The target is a plasmid stabilization protein from Saprospirales, possibly just one domain of it, and the starting design is a three-helix minibinder of 74 residues. Every structure and binding outcome here comes from a computational prediction, and none has been measured in an experiment.

Target sequence: MVTYKVVVTPLAQDSLRRISDRIKEKQSAQIAAEVRKAIAKTIKSLAHFPESHEKEHYLCDDQQIYRRALQWDFRIIFSIDYEELMVAVVEVVHSSRSKEVTIKKIKG

Starting design: MSEELEKRLRKIIEEVFEEQKKVAKSISEEELKKINEINAKAIDALAEGDDEKYIRLLEEIRDRFLAEAKKLRQ

Structure prediction before any mutation:
Amino acid sequence: MVTYKVVVTPLAQDSLRRISDRIKEKQSAQIAAEVRKAIAKTIKSLAHFPESHEKEHYLCDDQQIYRRALQWDFRIIFSIDYEELMVAVVEVVHSSRSKEVTIKKIKG
Amino acid sequence: MSEELEKRLRKIIEEVFEEQKKVAKSISEEELKKINEINAKAIDALAEGDDEKYIRLLEEIRDRFLAEAKKLRQ
């Protein structure tokens, strides 16, 4: 079984924090913690068979393919380095987030 | 996260990638399993909101790859 090392970039960490803070404000700290745990569980699952997740076609280009894993209404956007067996989680976004904003954050 | 923590995180992610590359073909399955367990704990630190713990666990991963690389050069 091939196991990938999963790393989470600063951008993705900041987005997870913002999501958690918003849920804490609007609902509760307990719900925010449950959401963080669920997203983390999905991120850890990317260590195995990350290529089974569909491409996020609007983010892909000649230089990089991005895929997404789904957790509730959240999309976990990542890339795979097949040579080094690494997965980089580059963003976590709510499904309602504008594609243009997401492109800007990932591609700069 | 703070500007200092973000800078440390970018640096440690690069170092983990670089050091893993040096030992990727020779590292034992036992050591790789330990590193993967630490990586899972690092992801749990994100669920806890503990950026410093996440970075420290990545630094431990880098250090384990460095130790493996030193064995190859002896």

On the binder's first helix, Glu6, Leu9 and Arg10 gather around target Pro10, Phe17 rests on target Glu84 and Met86, and Gln20 hydrogen-bonds to target Lys5 and the backbone of Glu84. The second helix lays Ile43, Leu46 and Ala47 against target Val8, Gln13 and the helix running from Arg36 to Lys44. Binder Asn39 and Tyr54 hydrogen-bond to the backbone of a target strand, at Val6 and Val8, while binder Asp44 and Asp51 form salt bridges with target Lys44 and Arg17. Each trial makes substitutions in the binder and is compared with the best design so far, initially this one.

What happens when asparagine 39 goes to arginine and leucine 46 to phenylalanine?

The pair is predicted to impair binding severely. Asn39 normally bonds to the backbone of target Val6, and Leu46 sits against target Val8 and Gln13. The variant cannot be placed reliably, so its contacts are unknown. Arginine may lose the backbone bond and bring positive charge near target Lys5, but this trial cannot separate the two substitutions.

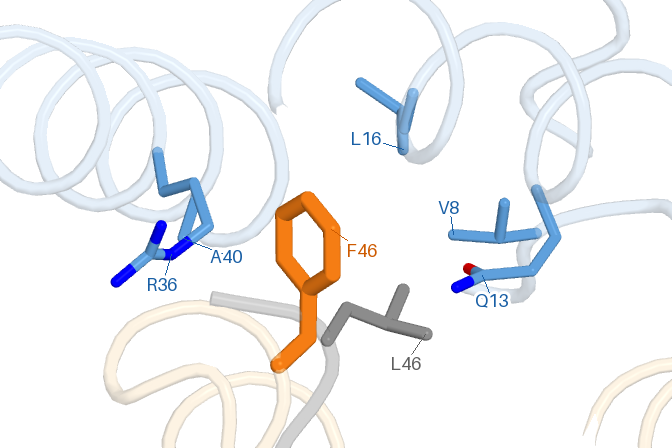
Leucine 46 to phenylalanine near target Val8, Gln13 and Leu16, with the old side chain gray, the new one orange and target residues blue. Here and below, any dashes link polar atoms that lie close in one sampled model; a bond that most other predictions lack is treated as absent in the text.

What about leucine 9 to isoleucine with alanine 40 to isoleucine?

This variant ranks far lower. Binder Leu9 lies on target Pro10 and binder Ala40 only grazes target Lys44, but the variant has no dependable pose to compare. Isoleucine branches close to the backbone, which could be awkward at either helical position.

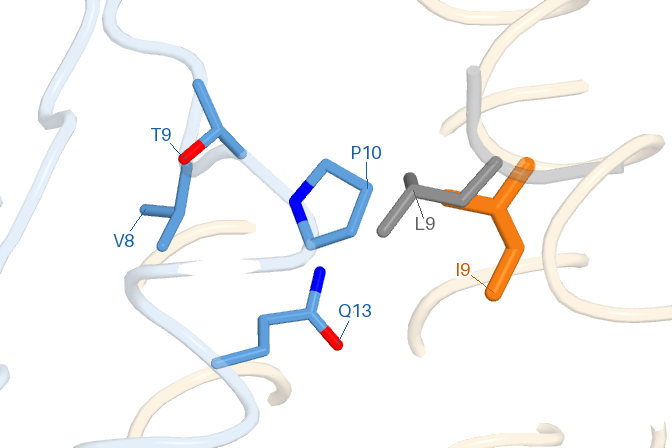
Leucine 9 to isoleucine near target Pro10 and Gln13, with the variant laid onto the earlier design's pose.

How does the design fare with alanine 40 to glutamine and alanine 47 to glutamate?

Together they are predicted to be very harmful, and the binding mode becomes uncertain. Binder Ala47 nestles against target Arg36 and Lys37, with a backbone hydrogen bond to Arg36. Glutamate would match their charge, so a lack of room for one or both longer side chains is a possible explanation.

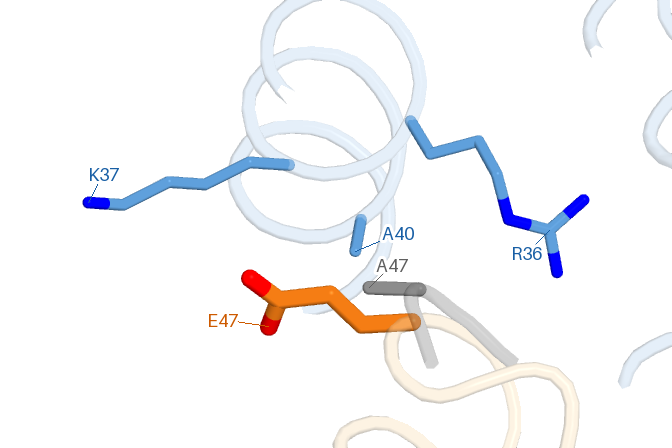
Alanine 47 to glutamate beside target Arg36, Lys37 and Ala40.

What comes of isoleucine 13 to methionine with leucine 46 to phenylalanine?

The design ranks much lower. Met13 presses on the target from Val7 to Pro10, which Ile13 only brushes, and Phe46 adds target Leu16 to leucine's contacts. Binder Gln20 loses touch with target Met86. The added bulk may shift the helices, though the contacts do not clearly explain so large a drop.

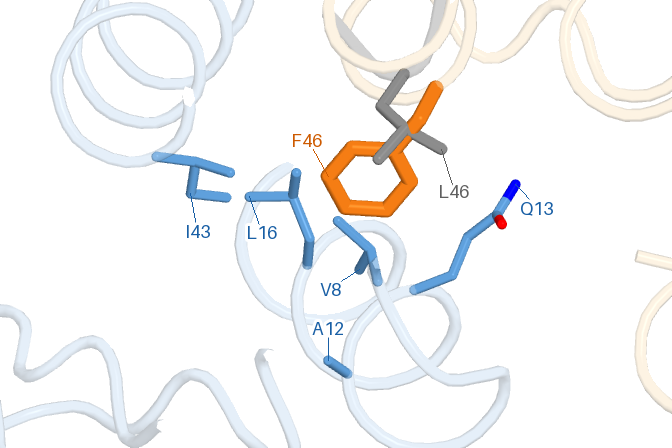
Leucine 46 to phenylalanine among target Val8, Gln13, Leu16 and Ile43.

What is the effect of leucine 9 to alanine with tyrosine 54 to histidine?

These substitutions are predicted to impair binding. Ala9 no longer covers target Pro10, and His54 lacks tyrosine's hydrogen bond to the backbone of target Val8; both merely skim target Gln13. Binder Gln20 also loses its bond to target Lys5. Either shortened side chain could be responsible.

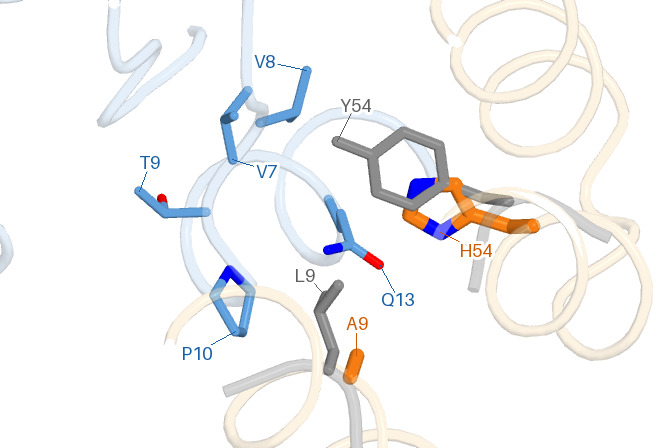
Tyrosine 54 to histidine and leucine 9 to alanine along target Val7 to Pro10 and Gln13.

And leucine 32 to glutamate with isoleucine 43 to tryptophan?

The combination is predicted to be highly harmful and yields no trustworthy pose. Binder Leu32 is marginal to the interface, near target Lys5, whereas binder Ile43 fits against the target's Ala40, Ile43 and Lys44. Tryptophan may be too large for that spot, although it is not tested alone.

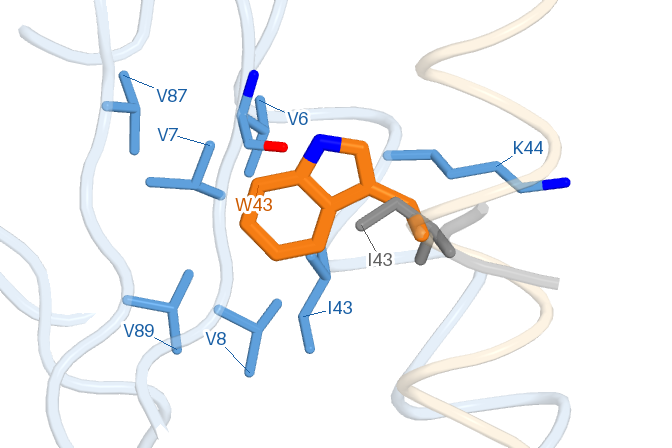
Binder isoleucine 43 to tryptophan near target Val6, Val8, Ile43 and Lys44, with the variant laid onto the earlier design's pose.

What do aspartate 51 to serine and phenylalanine 65 to tryptophan do?

They are predicted to impair binding greatly. Neutral Ser51 gives up the salt bridge with target Arg17, and Trp65 makes only faint contact with target Lys5, which Phe65 leans on. Binder Gln20 loses its hydrogen bond to that lysine and its contact with target Met86. Weakening two separate patches probably contributes.

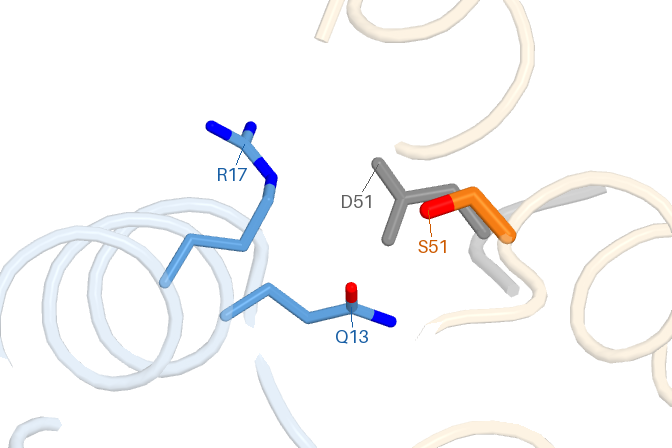
Aspartate 51 to serine near target Gln13 and Arg17.

How does lysine 21 to phenylalanine compare?

It ranks lower. Both side chains lie against target Glu84, so the contacts alone do not explain it. A flexible, positively charged lysine plausibly suits an acidic neighbor better than a nonpolar ring does, even without a salt bridge.

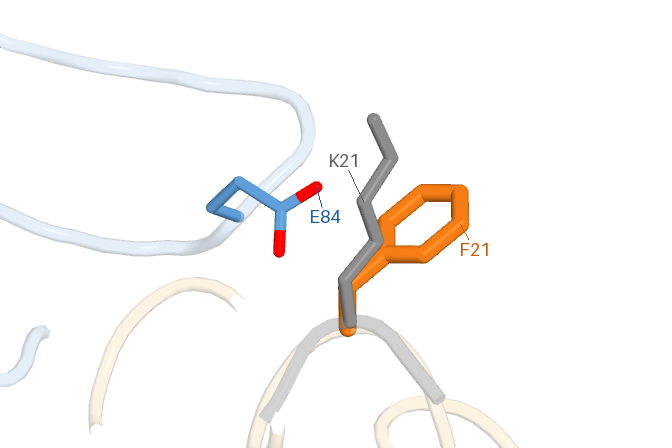
Lysine 21 to phenylalanine beside target Glu84.

What happens with glycine 49 to tyrosine?

The substitution is predicted to be harmless but no help, and it is not kept. Gly49, in a binder loop, hardly reaches target Arg36. Tyrosine lies against target Arg17, Ser20 and Arg36 and hydrogen-bonds to Ser20 and Asp21. Those gains may be offset by the loss of glycine's backbone freedom in the turn.

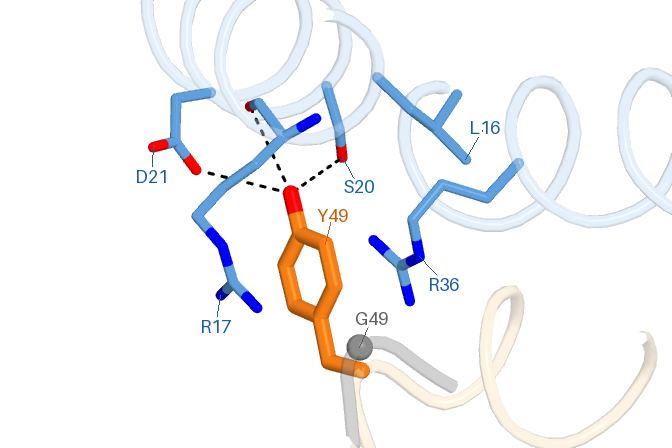
Glycine 49 to tyrosine near target Arg17, Ser20, Asp21 and Arg36.

What does leucine 9 to alanine do by itself?

It is predicted to be harmful. Leucine's contact with target Pro10 disappears, and alanine finds no lasting partner. Binder Met1, Gln20 and Asn36 also lose contacts, suggesting that leucine helps seat the binder. This substitution could therefore account for the earlier drop when it was paired with His54.

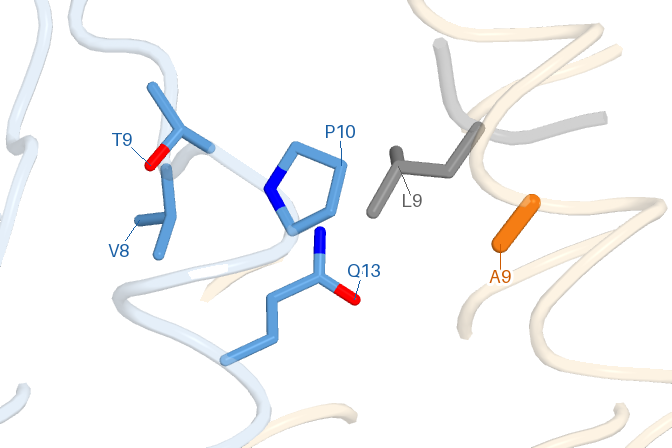
Leucine 9 to alanine near target Pro10 and Gln13.

And leucine 46 to phenylalanine on its own?

The design ranks about level, and leucine stays. The ring keeps the contacts with target Val8 and Gln13 and reaches target Leu16 and Ile43, for no predicted gain. The earlier large drops involving Phe46 thus seem to depend on Arg39 and Met13, either in their own right or in combination with the ring.

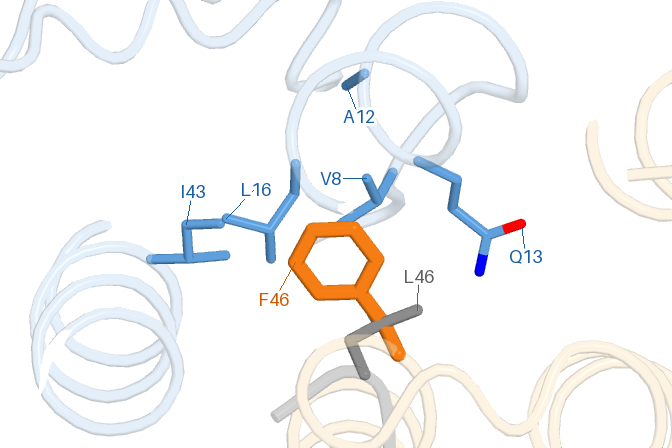
Leucine 46 to phenylalanine among target Val8, Ala12, Gln13, Leu16 and Ile43.

What follows from asparagine 39 to glutamine with isoleucine 43 to alanine?

The variant ranks far lower, and where it sits is unclear. Glutamine's extra carbon could misplace the amide that bonds to the backbone of target Val6, while alanine could leave a gap against target Ala40 and Ile43. The blame cannot be divided between them.

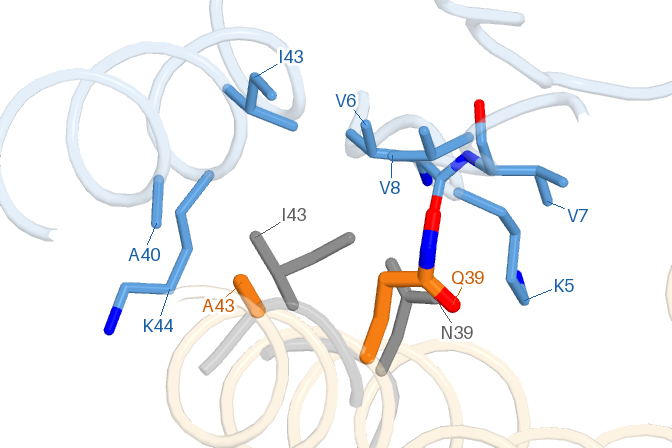
Binder isoleucine 43 to alanine and asparagine 39 to glutamine near target Lys5, Val6, Ala40 and Ile43.

How about leucine 46 to tyrosine?

This is predicted to impair binding. Tyr46 touches the same target residues as Phe46 does, plus Ala12, whose backbone it hydrogen-bonds to. Since phenylalanine is tolerated in this design, the hydroxyl is the likely difficulty: burying it in a largely nonpolar site may cost more than the bond returns.

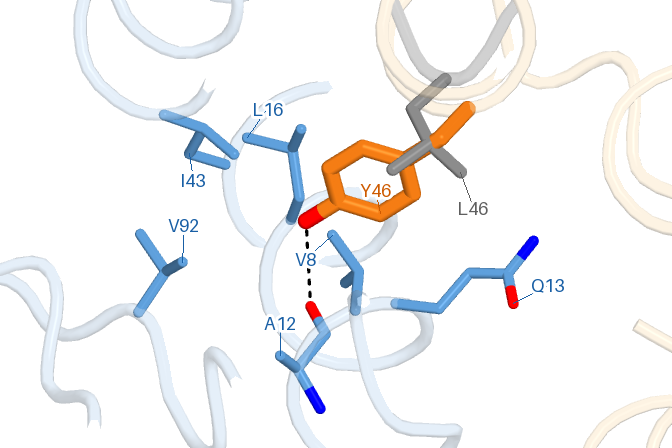
Leucine 46 to tyrosine among target Val8, Ala12, Gln13, Leu16 and Ile43.

What is the result of isoleucine 13 to alanine?

The substitution is predicted to improve binding, and the variant becomes the best design so far. Ile13 only skirts target Val7 to Pro10, and Ala13 has no stable target contact. Elsewhere, binder Met1 reaches target Asp14 and Arg17 and binder Tyr54 bonds to target Gln13, while Leu9, Gln20 and Lys21 each lose a contact. The first helix may settle differently, but this exchange does not clearly explain the gain.

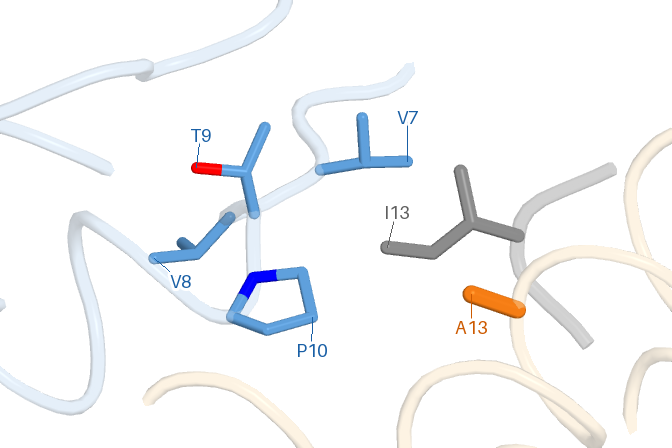
Isoleucine 13 to alanine opposite target Val7 to Pro10.

With Ala13 in place, what does phenylalanine 17 to proline do?

It is predicted to be severely harmful, leaving no credible pose. The ring that covers target Glu84 and Met86 is gone. Proline also cannot donate a backbone hydrogen bond, so it may distort the first helix as well.

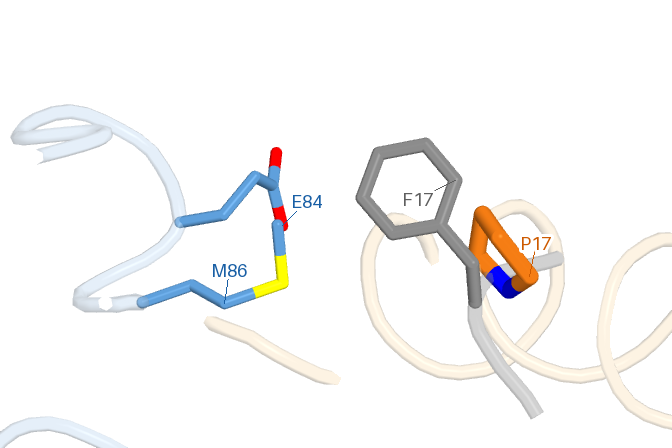
Phenylalanine 17 to proline near target Glu84 and Met86, with the variant laid onto the earlier design's pose.

What happens when alanine 47 goes to glycine?

The design ranks higher, and Gly47 is carried forward with Ala13. Ala47 rests on target Arg36 and bonds to it through the backbone, whereas glycine only brushes Arg36, Lys37 and Ala40. Binder Leu46 takes over the backbone bond to Arg36 and reaches target Leu16. Removing the methyl group may let the end of this helix fit more snugly.

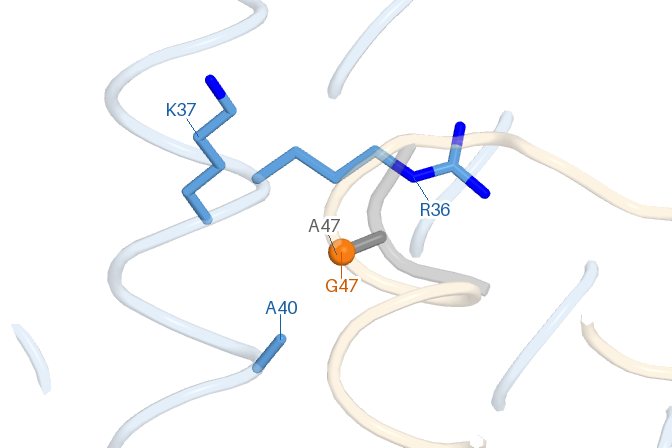
Alanine 47 to glycine beside target Arg36, Lys37 and Ala40.

What about alanine 13 to isoleucine with valine 16 to isoleucine?

The pair is predicted to be helpful and gives a new best design so far, with Gly47 retained. The restored Ile13 now sits against target Val7, and position 16 trades a light touch on target Lys5 for one on Met86. Binder Glu6 and Leu9 regain target Pro10, although Met1 and Leu46 give up their recent side-chain contacts. Ile13 may fit better in these altered surroundings, but neither substitution can be credited alone.

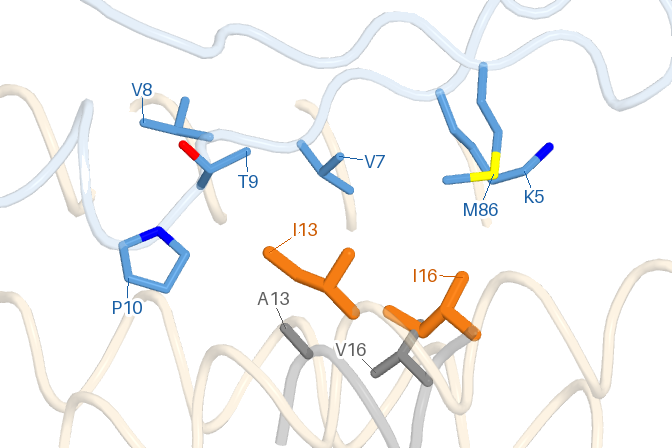
Alanine 13 to isoleucine and valine 16 to isoleucine near target Lys5, Val7, Pro10 and Met86.

How do glutamine 20 to leucine and lysine 21 to leucine fare?

They rank lower. Leu20 lies against target Lys5, Glu84 and Met86 but cannot make glutamine's hydrogen bonds to the first two. Leu21 stays on Glu84 and adds a backbone bond to it, while binder Ile13 loses target Val7. As with Phe21, nonpolar side chains seem poorly matched to this charged patch.

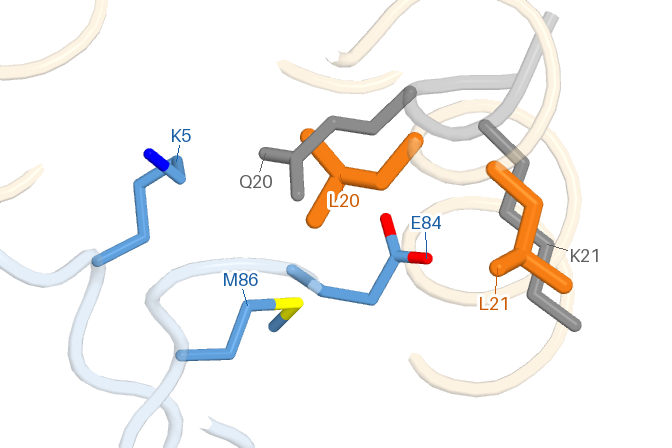
Glutamine 20 to leucine and lysine 21 to leucine near target Lys5, Glu84 and Met86.

What does leucine 46 to phenylalanine do in the design carrying Ile16 and Gly47?

Here it is predicted to impair binding sharply. The ring keeps leucine's contacts and adds target Leu16, Ala40 and Ile43, but binder Asp51 loses its hydrogen bond to target Gln13 and its salt bridge, which in this design is with target Arg36. The fit around Gly47 may leave less room for a ring that the starting design tolerates.

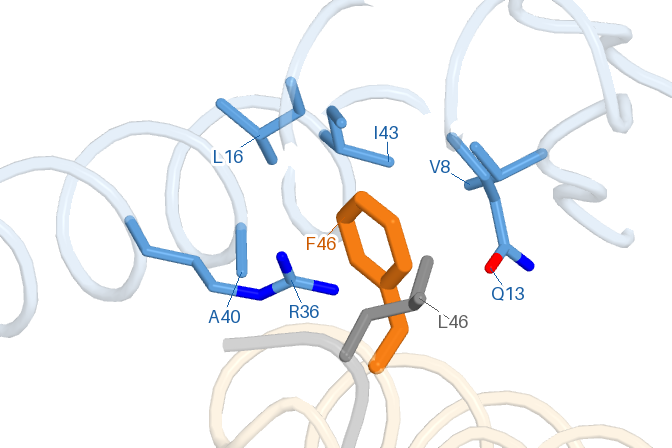
Leucine 46 to phenylalanine among target Val8, Gln13, Leu16, Arg36, Ala40 and Ile43.

The best design overall differs from the start by just two substitutions, valine 16 to isoleucine and alanine 47 to glycine. It ranks far higher than the starting design, and its interface is predicted with confidence.

Final design: MSEELEKRLRKIIEEIFEEQKKVAKSISEEELKKINEINAKAIDALGEGDDEKYIRLLEEIRDRFLAEAKKLRQ

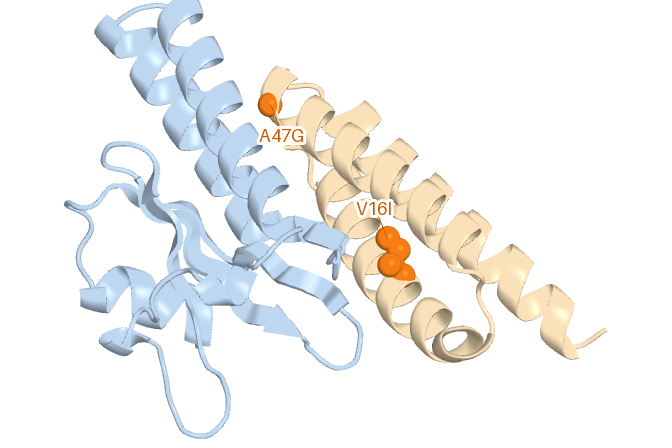
The final complex, with the target pale blue, the binder pale orange and the side chains that differ from the start as orange spheres.

What, then, does this target want from a binder?

The predictions favor a close fit over added bulk. Single substitutions support leucine at binder position 46 against target Val8 and Gln13, glycine at 47 beside target Arg36, leucine at 9 near target Pro10, and lysine over phenylalanine at 21 beside target Glu84. Binder Ile13 and Ile16 do well as a pair, and Phe17 covers target Met86, though proline is its only tested alternative.

The favored design also keeps binder Ile43 against the target's nonpolar Val6, Ala40 and Ile43. Binder Asn39 and Tyr54 hydrogen-bond to the target strand's backbone, Gln20 links target Lys5 and Glu84, and Asp44 and Asp51 pair with target Lys44 and Arg36. These roles are less certain, because the positions are changed only in pairs or not at all.

The predictions argue against aromatic rings at 46, proline within the first helix and nonpolar residues facing target Glu84, and more tentatively against longer side chains at 39, 40 and 47. Extra contacts alone do not promise better predicted binding, and a substitution tolerated in one design needs checking again once its neighbors change.